# Working Through an Antibody Interface, Edit by Edit

The target is a DUF5666 domain-containing protein from bacteria; the binder is an antibody Fv with a heavy chain (HC) and a light chain (LC). Structures and outcomes alike are computed: modelled interfaces and their scores, not laboratory measurements, stand behind every statement about binding here. Residues are numbered sequentially along each chain as shown, not by an antibody numbering scheme.

Target sequence: MNGKENFKVLTAEVISVSEHPGAAHTIEIKTKGFIGYKNDSLTIDPRCTFYKDDKQPKTIGIVKPGDTIKATYIIHKGIKVAFNIIVMPVRAN

Starting design: VH: QVQLVESGPALVKPTQTLTLTCSFSGFSLDDGDYAVSWIRQPPGKALEWLALIESDDSKAYSSSLKTRLTISKDTSKSQVVLTMTNMDPVDTATYYCARIALDTDDDSWYFDLWGRGTLVTVSS VL: QPVLTQPPSASGTPGQRVTISCSGSSSKFGGTPFSWYQQVPGTAPKLLIYGNNKRFSGVPDRFSGSKSATSASLAISGLQSEDEADYYCAAPEDSASNYQVFGGGTKLTVL

A model of the two together, with the target as the first chain:
Amino acid sequence: MNGKENFKVLTAEVISVSEHPGAAHTIEIKTKGFIGYKNDSLTIDPRCTFYKDDKQPKTIGIVKPGDTIKATYIIHKGIKVAFNIIVMPVRAN
Amino acid sequence: QVQLVESGPALVKPTQTLTLTCSFSGFSLDDGDYAVSWIRQPPGKALEWLALIESDDSKAYSSSLKTRLTISKDTSKSQVVLTMTNMDPVDTATYYCARIALDTDDDSWYFDLWGRGTLVTVSS
Amino acid sequence: QPVLTQPPSASGTPGQRVTISCSGSSSKFGGTPFSWYQQVPGTAPKLLIYGNNKRFSGVPDRFSGSKSATSASLAISGLQSEDEADYYCAAPEDSASNYQVFGGGTKLTVL
């Protein structure tokens, strides 16, 4: 049986990061919608991987308010569950 | 199959309220990837954007027609409904529903899928 | 009311290059990406160009788009008889008053 999940990708600005000992962590995000910006939430799967510009494995601790992230996620019972988060580089000159 | 199909009356009398239904399949409005919009085109004239609705039930209306328009959705039926009050012969047009896509990488909005349209004639 | 202005008509002969302009005020459209639609009479519009210059899937590469400030242009090179149609530009308004504004349309005749 092919057990592939239907992964989706989004790019968003981080509003806040909530770490919960013994429970799923969450990242509040702001995404551009059709009508203005939308607040949303990512629930972090325990298997979620985190990366930055050096492609070395990181932890959720690299995610800061104001960062732009690219998240790979699924929708489970109406909730976005993230499995990979990349902190995007700041636009340089 | 990904499609949208418009349905509603072909003939409406002046002052009546028009109700149009867009039935869509092959995609969902549940997760915010798409929105659905209504556009009309009077015979021989230009396209005119009317309204849109997105997954979180946020709505936008043409500024010139907003007092006459109401858009709603029923995601369990994969339907979007437009109502337009106080119809007049100048509202005779082909009415389209269309899917809007958004590319967040460059903030582009575009109608990537259109229904075939339904002609509504407003006449006594 | 925001307006996107297109010439009402354009013409060319087979094999020629034709451009169709679309312009609006800088205060309303300076930051928004443009799209272009082809409508063969009696049919629904079809997407040609989005994001100013990106061709939609299946659109021949003789169709191209560009934008300069608040003016967008659709170019059709190697003009063919089947290109005879109405062409509409569209863009959202910067201030979010109208989420899509269509141009008045251009009737292209292939001579």

In the starting model, the heavy chain does most of the work. The site is rich in lysine, with a greasy patch at target Phe34 and Ile35. Around the patch, HC Ala35, Leu52, Ala60, Ile100, Leu102 and Trp109 supply nonpolar contacts. Acidic side chains face the lysines: HC Asp31 and Asp33 pair with target Lys8, HC Glu54 and Asp56 with target Lys38, and HC Asp107 with target Lys32. HC Ser58 adds a hydrogen bond to target Lys38.

## Glutamate in place of HC Asp107, leucine in place of LC Tyr99

Q: One edit lengthens an acid in CDR-H3; the other swaps an aromatic for an aliphatic side chain in CDR-L3. How does the pair fare?

A: The variant scores above the starting design, and both edits are carried forward. HC Asp107 forms a salt bridge with target Lys32. Glu107 gives that up but still rests against Lys32, and adds packing and a hydrogen bond at target Tyr37. LC residue 99 has no steady target contact before or after. The longer acid probably reaches more of the surface, but the edits arrive together, so neither can claim the gain.

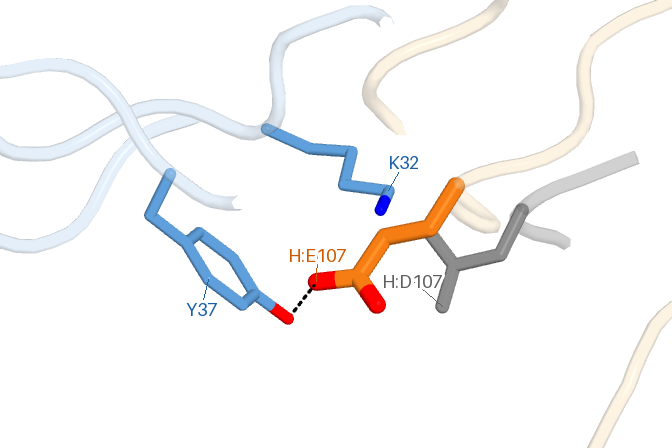
Close-up of glutamate in place of HC Asp107, with target Lys32 and Tyr37; the old side chain is gray, the new one orange and the target's residues blue. These views use one predicted model apiece and draw its polar contacts as dashes; a bond that most other predictions lack is treated as absent in the text.

## Glutamine in place of HC Asp31, isoleucine in place of HC Glu54

Q: Two acids, one in CDR-H1 and one in CDR-H2, give way to uncharged residues. What happens to the modelled interface?

A: It deteriorates sharply, and the running best stands. Before the edits, Asp31 pairs with target Lys8 and packs on target Ile75, while Glu54 pairs with target Lys38, packs on Phe34 and Ile35, and hydrogen-bonds to the backbone of Ile35. With both edits in place, the model no longer settles on a reliable placement, so there are no new contacts to read. Losing two negative charges beside lysines is a likely reason, though the variant cannot say which loss matters more.

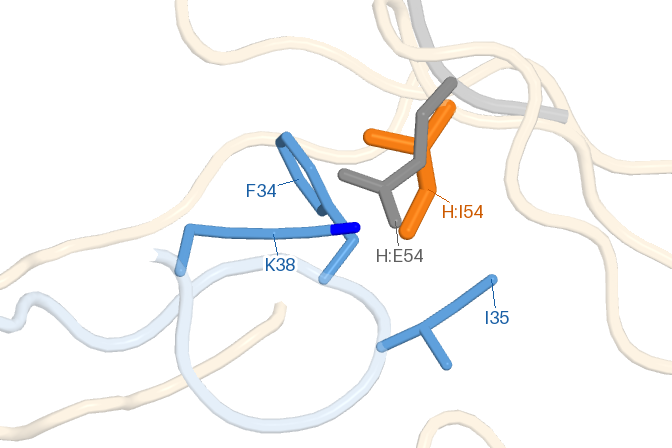
Close-up of isoleucine in place of HC Glu54, laid onto the earlier design's pose, with target Phe34, Ile35 and Lys38.

## Serine in place of HC Ala60

Q: In CDR-H2, a small nonpolar side chain becomes a small polar one. Does so modest an edit register?

A: Yes: predicted affinity decreases, and alanine stays. Residue 60 packs on target Ile35 in both versions. Elsewhere, HC Thr104 loses its packing on target Thr11 and HC Glu107 its packing on target Tyr37. A hydroxyl may simply suit the greasy Ile35 less well than alanine's methyl.

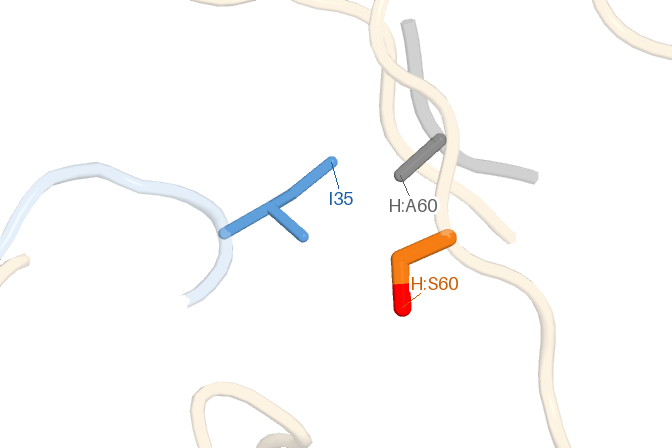
Close-up of serine in place of HC Ala60, with target Ile35.

## Methionine in place of HC Tyr34, glutamine in place of HC Asp105

Q: The first edit sits in CDR-H1, and the second removes a charge from CDR-H3. Where does the variant land?

A: It comes out behind in the prediction, so neither edit is kept. Position 34 touches target Phe34 only lightly with either side chain. Asp105 changes more: it holds a salt bridge with target Lys70 and a hydrogen bond to target Thr11, whereas Gln105 has only loose contact with Val9, Thr11 and Lys70. Contacts from HC Asp33 to Lys8, Leu102 to Lys32 and Thr104 to Thr11 also go. The missing charge opposite Lys70 is a plausible cause, but the paired edit leaves that unproven.

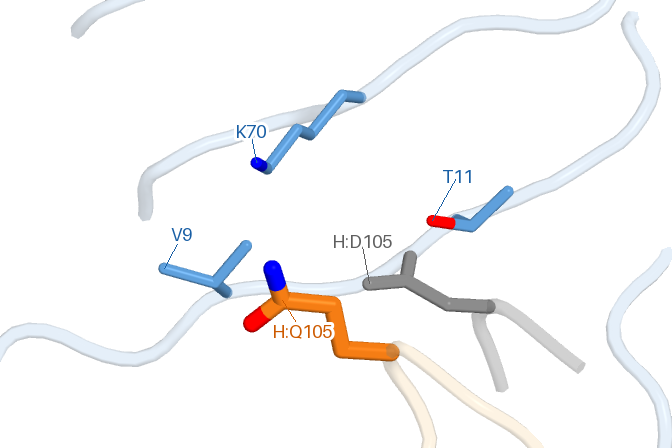
Close-up of glutamine in place of HC Asp105, with target Val9, Thr11 and Lys70.

## Asparagine in place of HC Ile100, glutamate in place of HC Asp105

Q: Both edits fall in CDR-H3. One makes a greasy residue polar; the other keeps an acid but lengthens it. What does the prediction say?

A: Predicted binding is stronger, and both edits join the running best. Asn100 still packs on target Phe34, as Ile100 does. Glu105 keeps the salt bridge with target Lys70, though the hydrogen bond to Thr11 is no longer seen. The retained negative charge fits a lysine partner, but the contacts don't show where the gain comes from, nor which edit brings it.

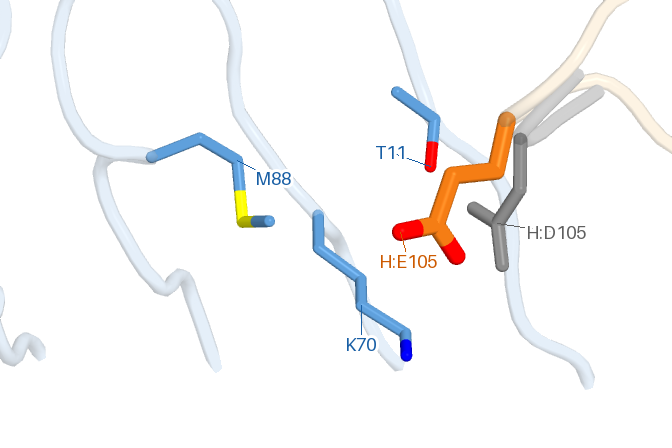
Close-up of glutamate in place of HC Asp105, with target Thr11, Lys70 and Met88.

## Aspartate in place of HC Ser58

Q: This CDR-H2 edit puts one more acid near the lysines. Does the extra charge pay?

A: Not noticeably: the variant scores level with the running best, and serine stays. Ser58 hydrogen-bonds to target Lys38, and Asp58 exchanges that for a salt bridge. HC Glu54 and Asp56 already bring negative charge to this lysine, so a third acid may be largely redundant.

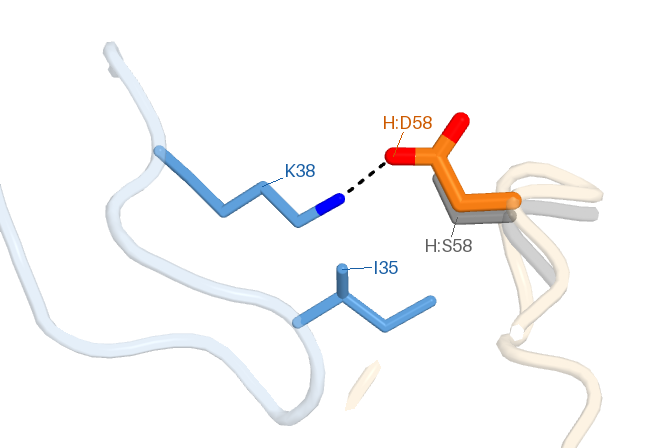
Close-up of aspartate in place of HC Ser58, with target Ile35 and Lys38.

## Threonine in place of HC Trp109

Q: A large aromatic at the end of CDR-H3 shrinks to a small polar residue. What becomes of the interface?

A: The modelled interface improves, and threonine is carried forward. Trp109 packs on target Phe34, while Thr109 only grazes it. Nearby, HC Thr104 gains a hydrogen bond to the backbone of target Val9, packing on Leu10 and backbone pairing with Thr11. There are losses too: Asp31 to Lys8, and the hydrogen bonds from Glu54 to the backbone of Ile35 and from Ser58 to Lys38. Perhaps the smaller side chain lets the loop sit closer to the target strand, a trade worth more than the lost aromatic contact.

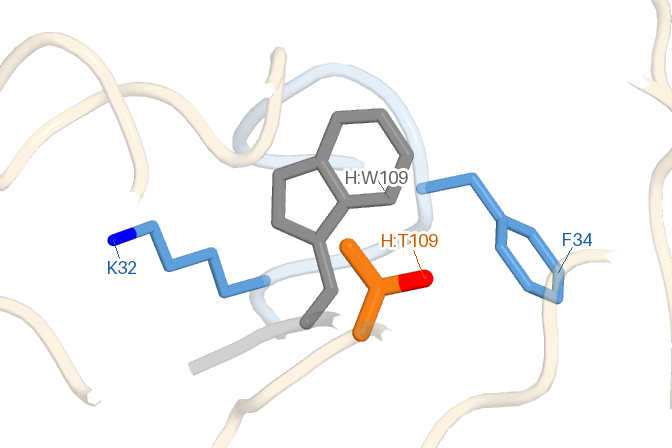
Close-up of threonine in place of HC Trp109, with target Lys32 and Phe34.

## Aspartate in place of HC Ser58, alanine in place of LC Gly30

Q: The CDR-H2 acid returns on the new background, now with a small CDR-L1 edit. Is the answer different?

A: No, the prediction is essentially unchanged, and neither edit is kept. Ser58 now has only slight contact with target Ile35 and Lys38; Asp58 packs on Lys38 and forms a salt bridge with it. LC residue 30 makes no steady target contact either way. Again, Lys38 already has acidic partners, which may be why another adds little.

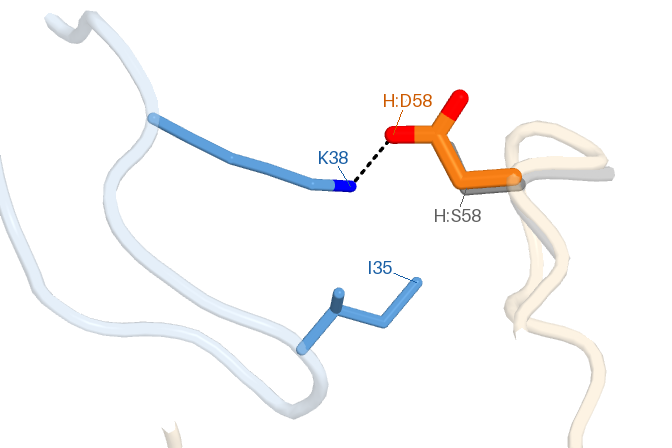
Close-up of aspartate in place of HC Ser58, made alongside the LC Gly30 edit, with target Ile35 and Lys38.

## Leucine in place of HC Ala35, isoleucine in place of HC Ala60

Q: Two alanines, in CDR-H1 and CDR-H2, become bulkier nonpolar residues. Does more grease help?

A: The variant scores far below the running best, and both alanines remain. Ala35 packs on target Phe34 and Ala60 on target Ile35. With the larger side chains, the model finds no dependable placement. Both spots may be too tight for added bulk, but the edits are not separated, so either could be chiefly to blame.

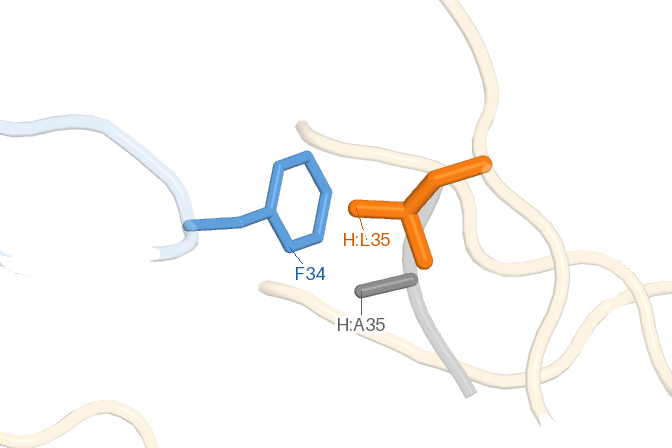
Close-up of leucine in place of HC Ala35, with target Phe34.

## Alanine in place of LC Gly30, serine in place of LC Asn53

Q: Both edits are in the light chain, in CDR-L1 and CDR-L2. Do they shift the prediction?

A: Predicted affinity holds steady, and the running best is retained. Neither position has a steady target contact before or after, which fits the flat result.

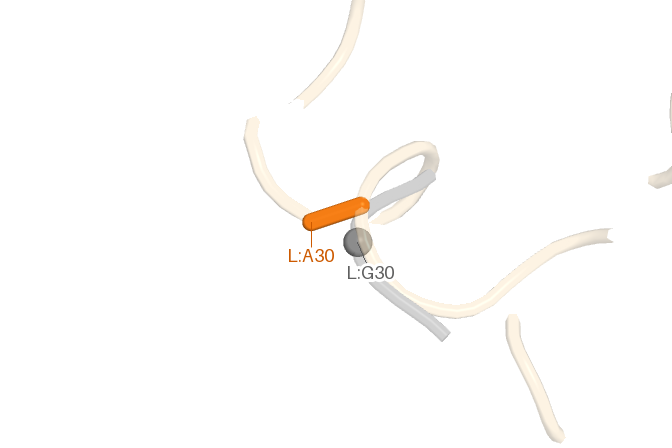
Close-up of alanine in place of LC Gly30, with no target residue close enough to be drawn.

## Aspartate in place of HC Ser58, threonine in place of HC Asp106

Q: Here the CDR-H2 acid is paired with the loss of an acid in CDR-H3. How does the exchange come out?

A: About even, so neither edit is adopted. Asp58 once more forms a salt bridge with target Lys38, in place of serine's slight contact. Residue 106 has no steady target contact in either form. The salt bridge between HC Glu107 and target Arg91 disappears, which may offset whatever Asp58 adds.

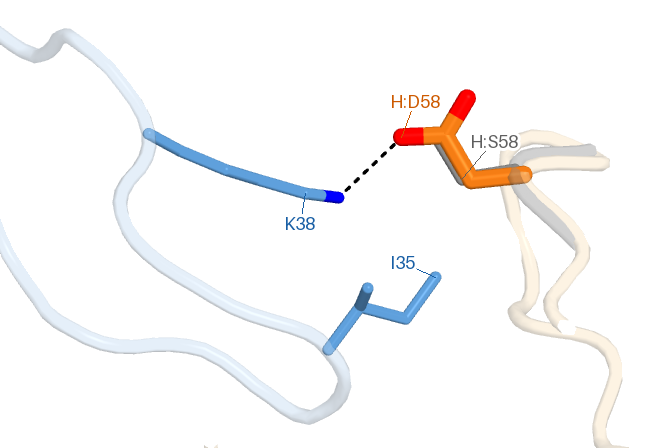
Close-up of aspartate in place of HC Ser58, made alongside the HC Asp106 edit, with target Ile35 and Lys38.

## Leucine in place of HC Val36, aspartate in place of HC Ser58

Q: This time the partner is a slightly larger nonpolar residue in CDR-H1. Does the combination move the score?

A: There is no real change, and the running best stays as it is. Residue 36 has no steady target contact with either side chain. Asp58 gains its salt bridge with target Lys38, while Glu107 loses the one with Arg91. One charge pair replaces another, consistent with a level result.

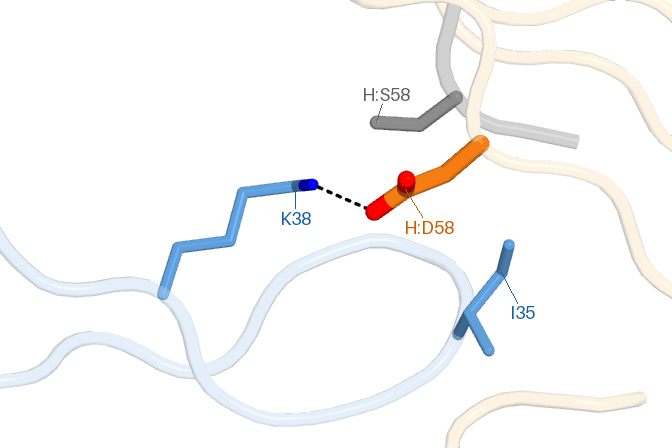
Close-up of aspartate in place of HC Ser58, made alongside the HC Val36 edit, with target Ile35 and Lys38.

## Valine in place of HC Leu102, valine in place of LC Leu99

Q: Two leucines, in CDR-H3 and CDR-L3, each become a smaller nonpolar residue. Can the interface spare the difference?

A: Apparently not: predicted binding is much weaker, and both leucines stay. Leu102 packs on target Gly33 and Phe34, but Val102 reaches only Phe34. LC Leu99, which packs on Ile35 in the running best, leaves no steady contact as valine. LC Asn98 also loses its packing on Lys32 and its backbone pairing with Ile35, and Glu107 its salt bridge with Arg91; a new hydrogen bond from Ser58 to Lys38 does not make up for this. The shorter side chains probably fill the greasy patch less well, though their shares cannot be split.

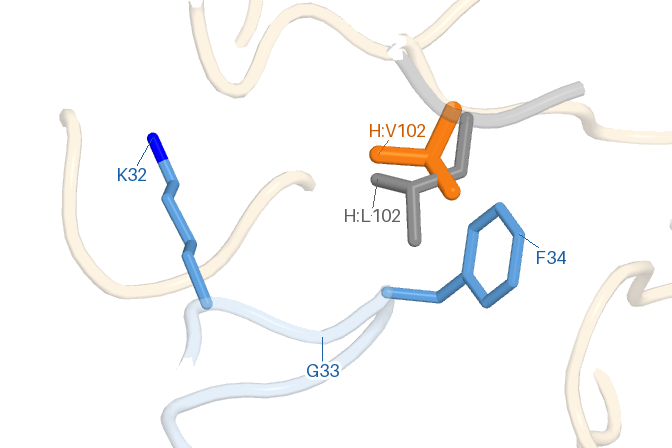
Close-up of valine in place of HC Leu102, with target Lys32, Gly33 and Phe34.

## Serine in place of LC Ala96

Q: A small CDR-L3 residue gains a hydroxyl. What follows?

A: The variant ranks on a par with the running best, and alanine is kept. Ala96 lies loosely near target Lys32, Ile35, Gly36 and Tyr37; Ser96 packs on Tyr37. Meanwhile Glu107 loses its salt bridge with Arg91, so a small gain and a loss may cancel.

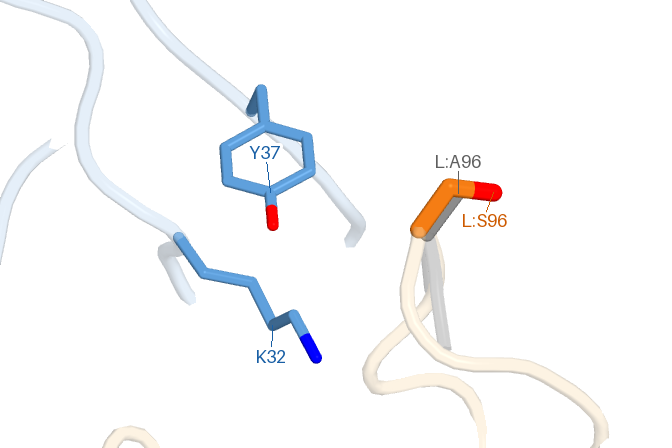
Close-up of serine in place of LC Ala96, with target Lys32 and Tyr37.

## Valine in place of HC Thr104

Q: In CDR-H3, a side chain of similar size loses its hydroxyl. How much can that matter?

A: A great deal: the variant falls far behind in the prediction, and threonine stays. The side chain of Thr104 hydrogen-bonds to the backbone of target Val9 and packs on Leu10, while its backbone pairs with Thr11. Val104 packs on Val9 and keeps a backbone hydrogen bond to Thr11, but its side chain cannot hydrogen-bond. HC Glu105 also loses its packing on Lys70. The lost polar contact is the likeliest reason, since size barely changes.

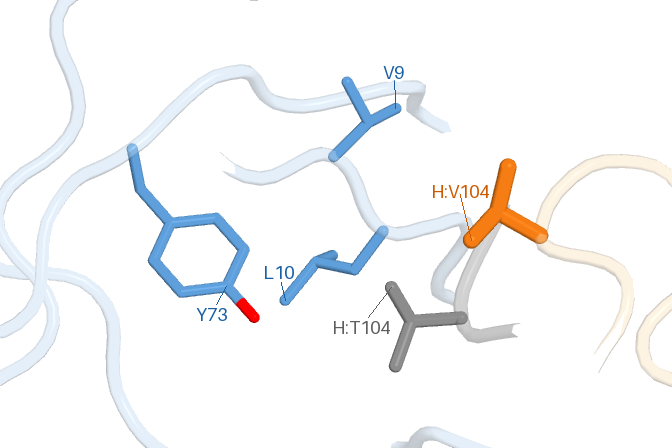
Close-up of valine in place of HC Thr104, with target Val9, Leu10 and Tyr73.

## The final design

The overall best is the variant that adds threonine at HC 109. It carries HC Asn100, Glu105, Glu107 and Thr109 together with LC Leu99, and it scores far above the starting design.

Final design: VH: QVQLVESGPALVKPTQTLTLTCSFSGFSLDDGDYAVSWIRQPPGKALEWLALIESDDSKAYSSSLKTRLTISKDTSKSQVVLTMTNMDPVDTATYYCARNALDTEDESTYFDLWGRGTLVTVSS VL: QPVLTQPPSASGTPGQRVTISCSGSSSKFGGTPFSWYQQVPGTAPKLLIYGNNKRFSGVPDRFSGSKSATSASLAISGLQSEDEADYYCAAPEDSASNLQVFGGGTKLTVL

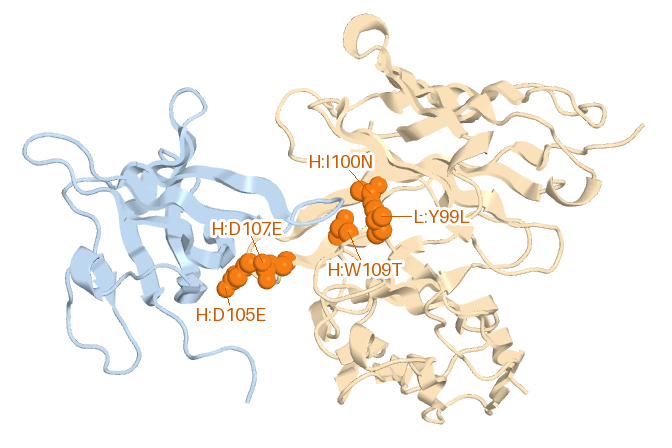
The whole final complex, with the target pale blue, the binder pale orange, and the side chains that differ from the start shown as orange spheres.

## What this target wants from a binder

The predictions favor small or medium nonpolar side chains over target Phe34 and Ile35. HC Ala35, Leu52, Ala60 and Leu102 fill this role with LC Leu99. At HC 60, both a polar and a bulkier replacement score lower, the bulkier one alongside an edit at HC 35. Trimming HC Leu102 and LC Leu99 together is costly. Large aromatics are not required: threonine does better than tryptophan at HC 109.

Acids suit the basic rim. HC Glu54 and Asp56 face target Lys38, Glu105 faces Lys70 and Glu107 faces Arg91. Neutral replacements at HC 54 and 105 score lower, though always with a second edit present. More charge is not automatically better, since aspartate at HC 58 never shifts the prediction.

HC Thr104 needs a side chain that can hydrogen-bond, because valine alone there is predicted to be far weaker. The backbone of CDR-L3 also meets the target around Lys32 and Ile35, so edits that might disturb that loop call for caution. The predictions give little reason to spend effort on LC positions 30 and 53, which lie away from the target.